# Reviewing a nanobody interface on a probable Fe(2+)-trafficking protein

The surface this nanobody covers is a helical patch bordered by loops, where exposed hydrophobic side chains lie among charged and polar ones. It belongs to a probable Fe(2+)-trafficking protein from Myxococcota. Every structure and binding outcome described here is a computational prediction, not a measurement.

Target sequence: MARNVTCIKLGREAEGLEKPPFKGDLGQRVFDNVSKDAWRMWLEHSKMLINEYRLDLTSEQGQRIWMTELEKYFWGDGSELPPEFQPKG

Starting nanobody: QVQLQESGGGLVQPGGSLRLSCAASGSTDGVLVMGWYRQAPGKQRELVAAISINGFTNYADSVKGRFTISRDNAKNTVYLQMNSLKPEDTAVYYCTAGPFISDLDYWGQGTQVTVSS

Structure prediction before any mutation:
Amino acid sequence: MARNVTCIKLGREAEGLEKPPFKGDLGQRVFDNVSKDAWRMWLEHSKMLINEYRLDLTSEQGQRIWMTELEKYFWGDGSELPPEFQPKG
Amino acid sequence: QVQLQESGGGLVQPGGSLRLSCAASGSTDGVLVMGWYRQAPGKQRELVAAISINGFTNYADSVKGRFTISRDNAKNTVYLQMNSLKPEDTAVYYCTAGPFISDLDYWGQGTQVTVSS
Repeated sequence: MARNVTCIKLGREAEGLEKPPFKGDLGQRVFDNVSKDAWRMWLEHSKMLINEYRLDLTSEQGQRIWMTELEKYFWGDGSELPPEFQPKG
Repeated sequence: QVQLQESGGGLVQPGGSLRLSCAASGSTDGVLVMGWYRQAPGKQRELVAAISINGFTNYADSVKGRFTISRDNAKNTVYLQMNSLKPEDTAVYYCTAGPFISDLDYWGQGTQVTVSS
């Protein structure tokens, strides 16, 4: 059953997610404000960040960084690729 | 949503090997961590192994050195190679998936692994 949200990323009404993508306040905020299409855009962007930052999503710290970048992507200055001086790896 | 299809369970003698497979289908874009939990009779579910989309792994101490988790991202499939099996490994093994190890919302139906003489 489709529902619409005023999508913060697209700036218009669009089909929302069927449920919060994860538990907690941020997951609920995404559910309320982010469309399916914008969520898919974030997921593709986040896979680049996971690789560049070498995030360990099996760890609590990796999860926290991913959520920080998510919040920046939708409500901040946008998510960005790792800093140019980052450790090479 | 996400559907998880397990295969590869069965009966094996102590010291033997099995390989479990689990394929994820549906809306898999958010499947960043996949893994395996197990539940023996009368016990709580416990993490066996997890692997992130970029290859980081997390193993329970009881299986380190004996089990190896791997994944094929193109197929959204995770594998658990179980070597040197012990009777204590007898359990139902559940494939799990989600964005984080702490938020694995999708679970398979489970596959029985029985290790006995």

Numbering runs sequentially along each chain and follows no antibody scheme. All mutations are in the binder. Each round modifies the current lead, initially the starting nanobody, and is compared with it.

## Round 1: N54R

Binder N54, in CDR2, lies against target I50 and hydrogen-bonds to the backbone of target I50 and L55. With arginine there, the design ranks lower, and no reliable binding arrangement emerges. The long side chain may not fit this close to the target backbone, and its charge may be unwelcome near the target's own R54.

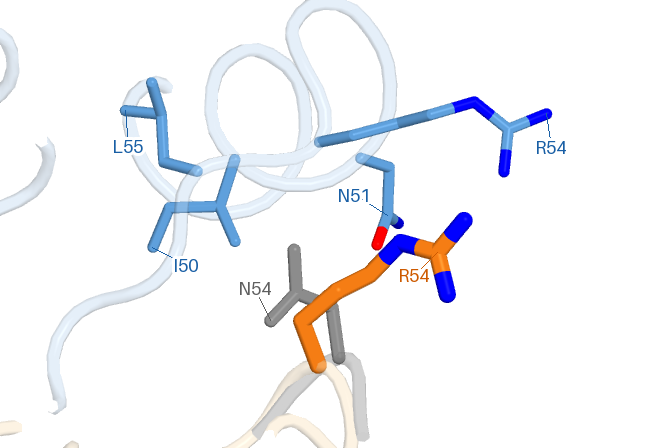
N54R is shown with the old side chain in gray, the new one in orange and target I50, N51, R54 and L55 in blue. In every panel, a dashed line is a polar contact in that particular model; the text follows the consensus of the predictions, so the two can differ.

## Round 2: D29N

Binder D29, in CDR1, sits near the similarly charged target E44. Replacing it with neutral asparagine leaves the ranking about the same. N29 touches target L43 and hydrogen-bonds to K47 through both backbone and side chain. The apparent repulsion probably costs little, and the current lead keeps D29.

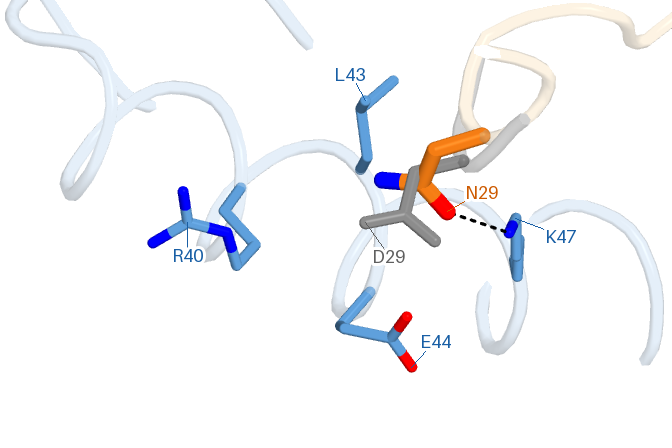
D29N is shown with target R40, L43, E44 and K47.

## Round 3: I53V/F100L

Both mutations shrink a hydrophobic side chain. Binder I53, in CDR2, rests on target K47 and I50, while F100, in CDR3, meets target F22, Q63, W66 and M67. Together their predicted effect is neutral, and the pair is not kept.

V53 reaches only I50, L100 retains the phenylalanine's partners, and binder S102 and D103 add contacts with target Q63 and K23, respectively. The mutations could each be harmless, or they could cancel.

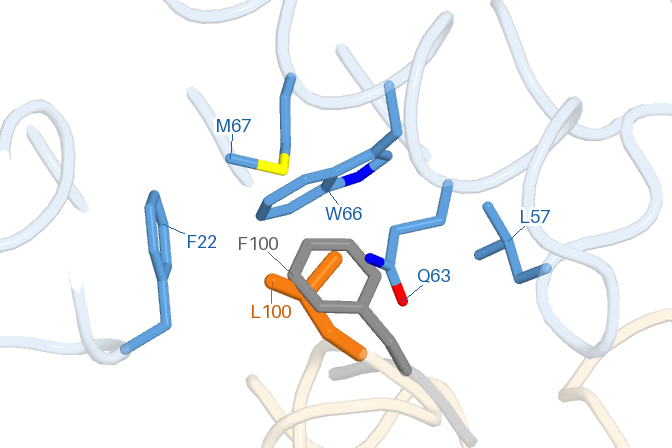
F100L is shown with target F22, L57, Q63, W66 and M67.

## Round 4: N54Y

Tyrosine replaces the binder asparagine that bonds to the backbone of target I50 and L55. The predicted effect is negative. Y54 lies against target K47 and I50 without those bonds. As with arginine, the likely problem is too much bulk for a snug site.

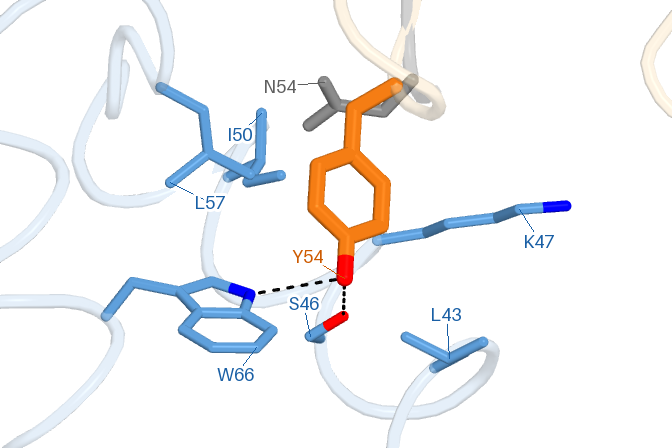
N54Y is shown with target L43, K47, I50, L57 and W66, with the old binder superimposed on the new pose.

## Round 5: F56D

Binder F56, in CDR2, covers the target loop of R54, L55 and D56. The aspartate variant ranks lower and cannot be placed on the target with confidence. A short acidic side chain gives up packing surface and brings negative charge toward the target's D56; either could explain the result.

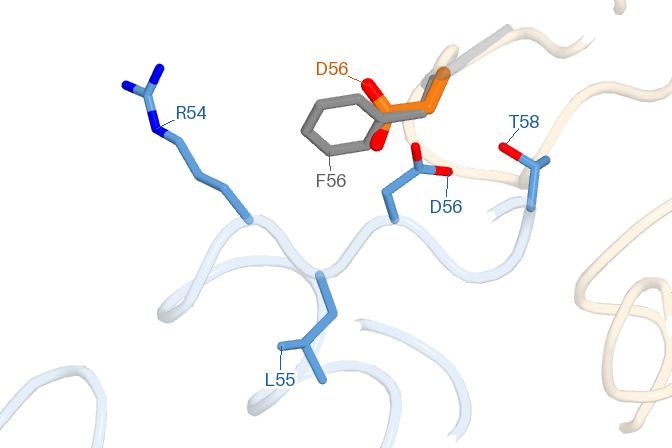
F56D is shown with target R54, L55, D56 and T58.

## Round 6: P99W

Binder P99, in CDR3, only grazes target P21, F22 and L57. Substituting the much larger tryptophan makes no clear difference to the ranking, so proline stays.

W99 hydrogen-bonds to the backbone of target P21 and reaches W39, L43 and W66, while binder D29 is no longer close to target E44. There appears to be room here, but the contacts do not explain why filling it brings no gain.

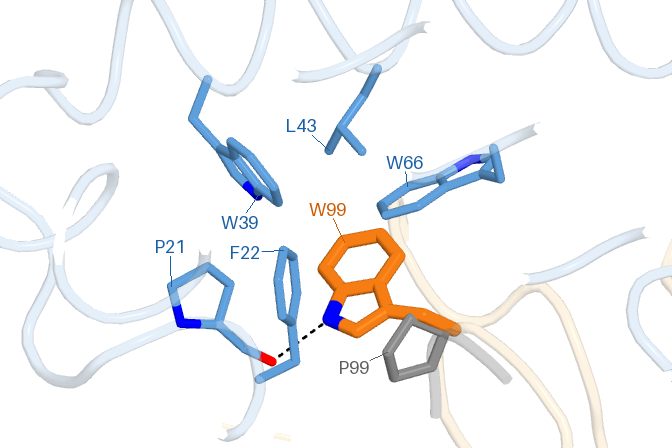
P99W is shown with target P21, F22, W39, L43 and W66.

## Round 7: L32R/S102E

Binder L32, in CDR1, nestles among target I50, L57 and W66, and S102, in CDR3, hydrogen-bonds to target Q63. With both made charged, the predicted effect is strongly negative, and the model finds no convincing complex. Burying arginine among hydrophobic residues is a plausible cause, although the glutamate may contribute.

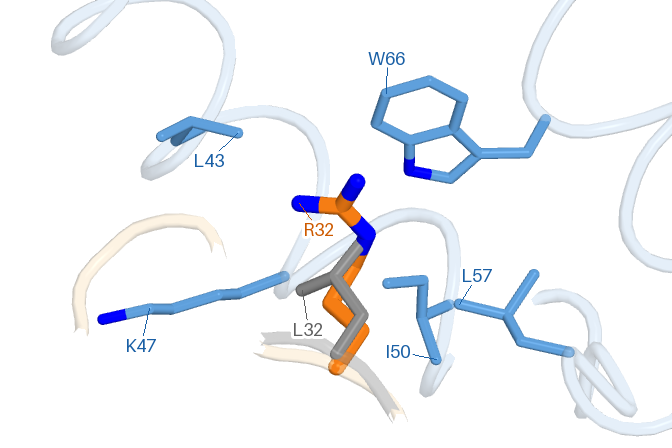
L32R is shown with target L43, K47, I50, L57 and W66.

## Round 8: F56K

Lysine takes the place of the binder ring that covers target R54, L55 and D56. This design ranks about level with the current lead, which keeps F56. K56 still touches target R54 and D56 but loses L55. Its long carbon chain may stand in for the ring, and its charge should suit target D56 better than an aspartate does.

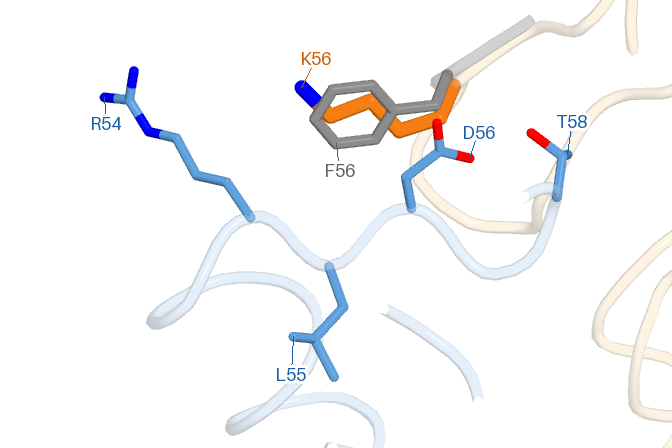
F56K is shown with target R54, L55, D56 and T58.

## Round 9: A50Y

Binder A50, in CDR2, has only marginal contact with target T58. Enlarging it to tyrosine gives a design that ranks lower, with no dependable placement on the target. Light contact need not mean free space: the ring may crowd T58 or neighboring binder residues.

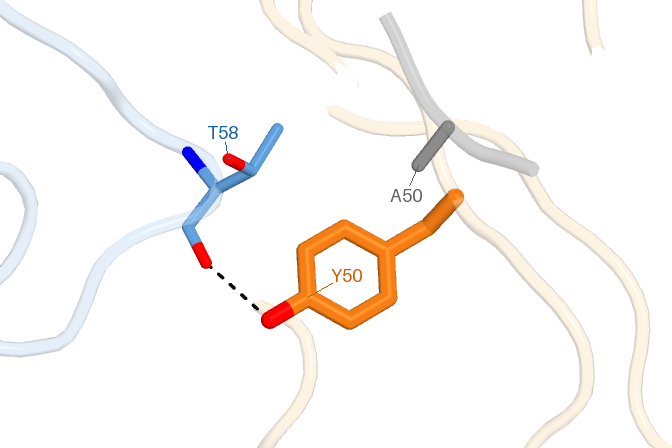
A50Y is shown with target T58.

## Round 10: F100L

This time leucine alone replaces the binder phenylalanine that meets target F22, Q63, W66 and M67. The predicted effect is positive, and the variant becomes the current lead.

L100 has the same partners, so the contacts do not account for the gain; a smaller, nonplanar side chain may simply settle more easily. The comparison with round 3 suggests that I53V offsets this benefit.

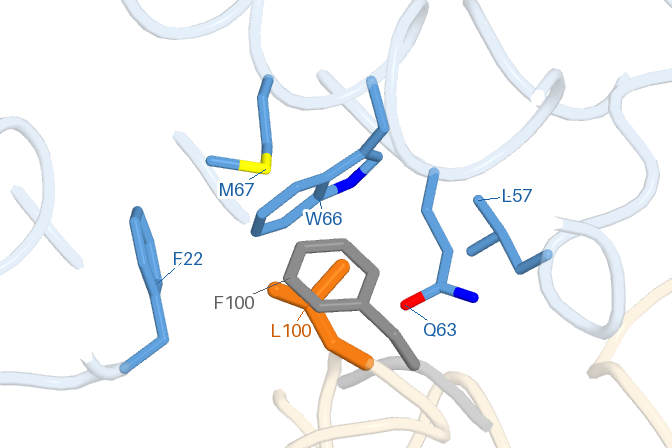
F100L is shown with target F22, L57, Q63, W66 and M67.

## Round 11: I51W

Binder I51, in CDR2, only brushes target T58. The tryptophan variant ranks lower. W51 makes no more contact than isoleucine, though binder A50, S52 and Y106 now meet target T58, L57 and K19, respectively. This position usually points into the nanobody core, so the large ring may distort CDR2.

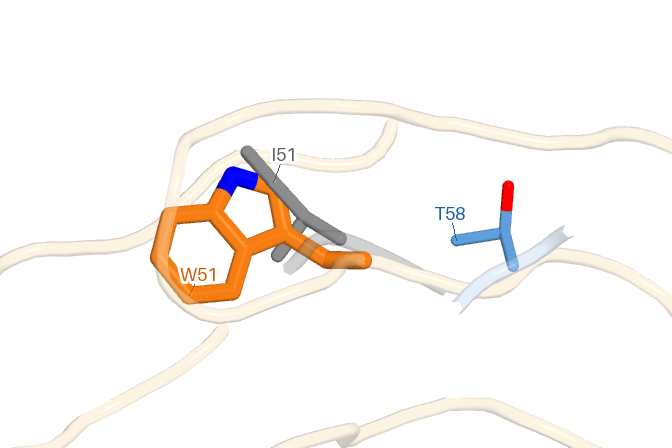
I51W is shown with target T58.

## Round 12: L100G/S102G

Two CDR3 side chains are removed: L100, which contacts target F22, Q63, W66 and M67, and S102, which hydrogen-bonds to target Q63. The ranking is essentially unchanged, and the glycines are not adopted.

G100 only skims target L57 and Q63, while G102 bonds to Q63 through its backbone. Binder I101 gains a backbone-to-backbone bond with target L57 and contact with S59, and binder A50 meets target T58. Binder L32 loses target K47, and D103 its bond to target K23. A more flexible loop may be trading one set of contacts for another.

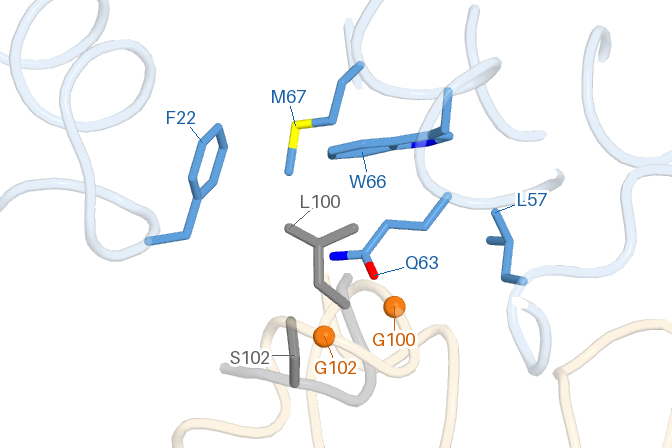
L100G/S102G is shown with target F22, L57, Q63, W66 and M67.

## Round 13: L32D/I101L

In the current lead, binder L32 touches target K47, I50, L57 and W66, and I101 rests on target T58 and Q63. The predicted effect of the pair is negative.

D32 retains only L57, while L101 keeps T58 and forms a backbone bond with target L57. Binder D29, N54 and L100 also each lose contact, with target K47, I50 and F22 in turn. An acid on the hydrophobic patch is the likelier culprit, echoing round 7, but neither round isolates position 32.

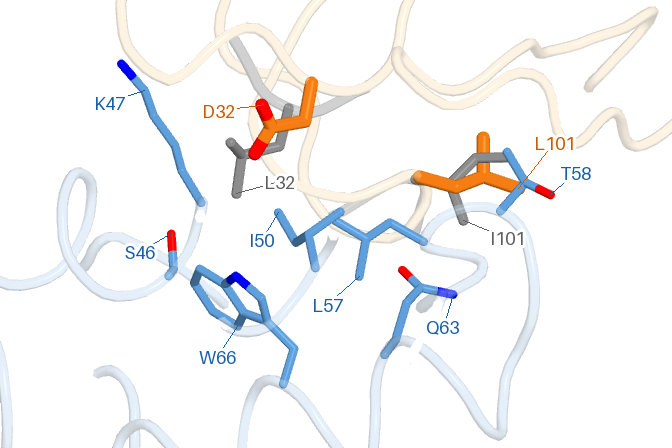
L32D/I101L is shown with target K47, I50, L57, T58, Q63 and W66.

## Round 14: I53D/L100W

Binder I53 now makes only faint contact with target I50, while L100 sits against target F22, Q63, W66 and M67. The double mutant ranks far lower and yields no trustworthy complex. Tryptophan may overfill a site that prefers leucine to phenylalanine, and aspartate may be poorly solvated beside I50. Their shares cannot be separated.

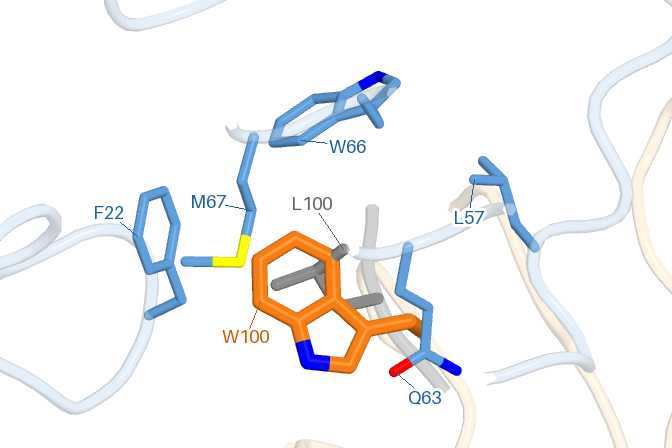
L100W is shown with target F22, L57, Q63, W66 and M67.

## Round 15: N58D

Binder N58, at the end of CDR2, hydrogen-bonds to the backbone of target T58. With aspartate, the predicted effect is neutral, and asparagine remains. D58 loses the bond and is left with only a glancing contact, suggesting that this bond contributes little.

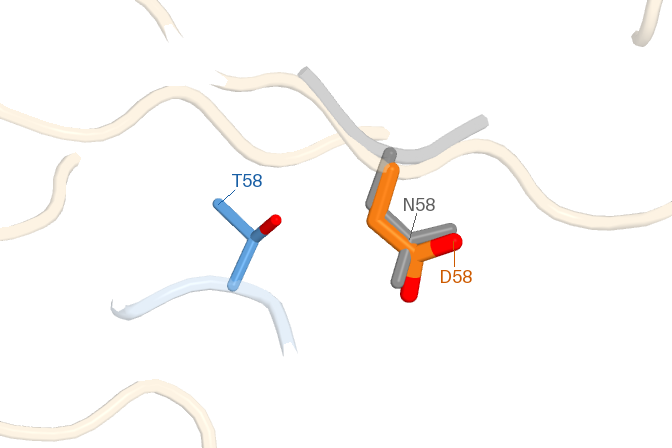
N58D is shown with target T58.

## Round 16: N54D

Aspartate replaces the similarly sized binder N54, which touches target I50 and bonds to the backbone of I50 and L55. The variant ranks alongside the current lead and does not replace it. D54 stays against I50 but loses both bonds. Given the arginine and tyrosine results, compact size seems to matter more here than hydrogen bonding.

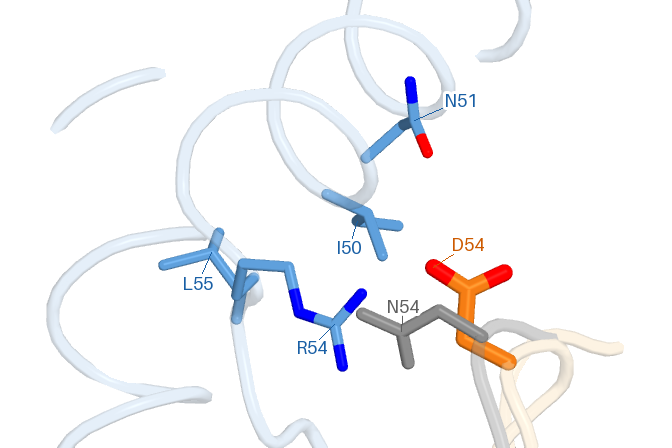
N54D is shown with target I50, N51, R54 and L55.

## Round 17: V33I/L100E

Binder V33, in CDR1, leans on target L57, and L100 contacts target F22, Q63, W66 and M67. Mutating both produces a design that ranks lower.

I33 keeps L57, whereas E100 holds Q63 and M67 but loses the aromatic F22 and W66. Since glycine is tolerated at 100 in round 12, an unwelcome charge is a better guess than lost packing alone. The extra bulk at 33 may also count.

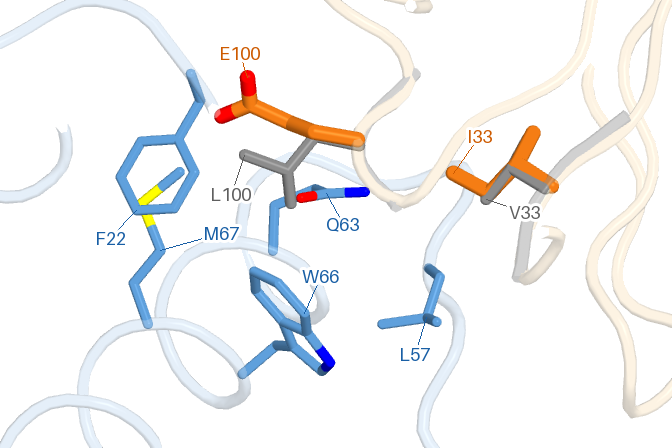
V33I/L100E is shown with target F22, L57, Q63, W66 and M67.

## Round 18: G30S/P99L

Binder G30, in CDR1, is barely within reach of target L43, and P99 rests on target W66 in the current lead. The predicted effect is positive, and both mutations pass into the new lead.

S30 remains marginal, while L99 contacts target P21 as well as W66. Leucine may fit this hydrophobic space well, although tryptophan's lack of benefit suggests that more contact is not enough. Losing a glycine and a proline could also reshape the loops, so neither mutation can take sole credit.

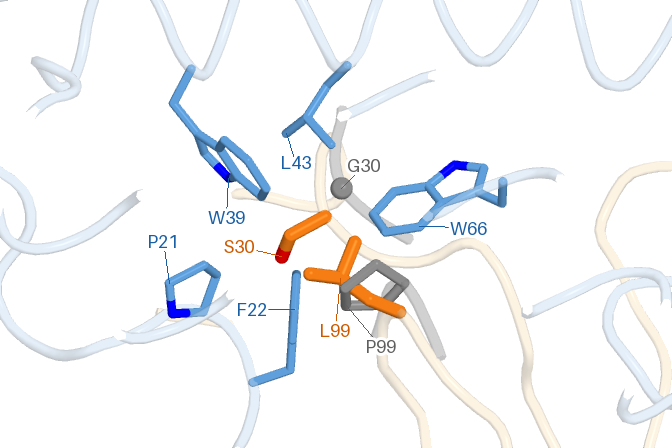
G30S/P99L is shown with target P21, F22, W39, L43 and W66.

## Round 19: L100G

Binder L100, now against target F22, Q63 and W66, is reduced to glycine on its own. The design ranks about the same, and leucine is retained.

G100 makes little contact, but binder I101 again gains a backbone bond to target L57 and touches S59, and binder A50 meets target T58. Binder L32 loses target I50, and D103 lets go of target K23. The resemblance to round 12 suggests that CDR3 can compensate by shifting toward the target's L57 loop.

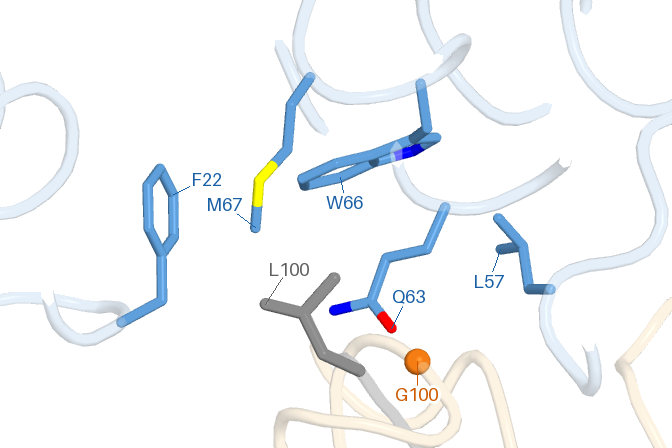
L100G is shown with target F22, L57, Q63, W66 and M67.

## The resulting design and what the target favors

The best design is the lead from round 18, carrying G30S/P99L/F100L. It ranks far higher than the starting nanobody, and its predicted interface is of moderate confidence.

Final nanobody: QVQLQESGGGLVQPGGSLRLSCAASGSTDSVLVMGWYRQAPGKQRELVAAISINGFTNYADSVKGRFTISRDNAKNTVYLQMNSLKPEDTAVYYCTAGLLISDLDYWGQGTQVTVSS

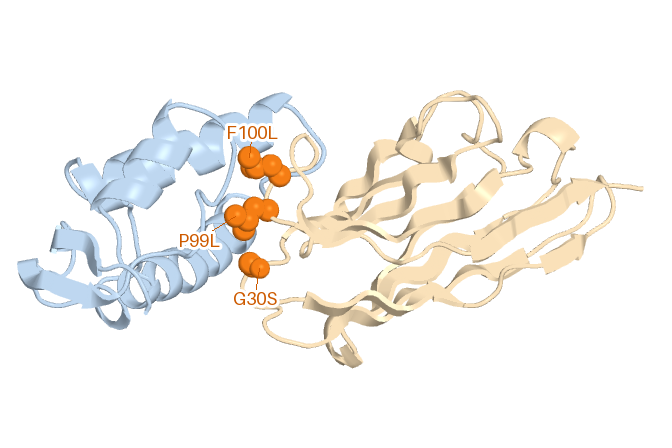
The final complex has the target in pale blue, the binder in pale orange and side chains that differ from the start as orange spheres.

The predictions favor medium-sized hydrophobic side chains over the target's I50, L57 and W66 patch and the neighboring P21 and F22. Binder L32 sits centrally, supported by V33 and I53, with L99 and L100 extending the coverage. At 100, leucine beats phenylalanine and glycine is tolerated; the gain with L99 is seen only together with S30.

Along the target loop from R54 to T58, the models prefer a compact residue at binder 54 and phenylalanine or lysine over aspartate at 56. Binder I101 and S102 contact target Q63, and D103 meets target F22 and K23. Neither removing the charge at binder 29 nor losing the bond at 58 shifts the ranking.

The predictions argue against large side chains at binder 50, 51 and 54. Charge at 32, acid at 53 or 100, and tryptophan at 100 also look unfavorable, though that evidence comes only from paired mutations. Overall, the modelled interface rewards fit more than added bulk or extra contacts.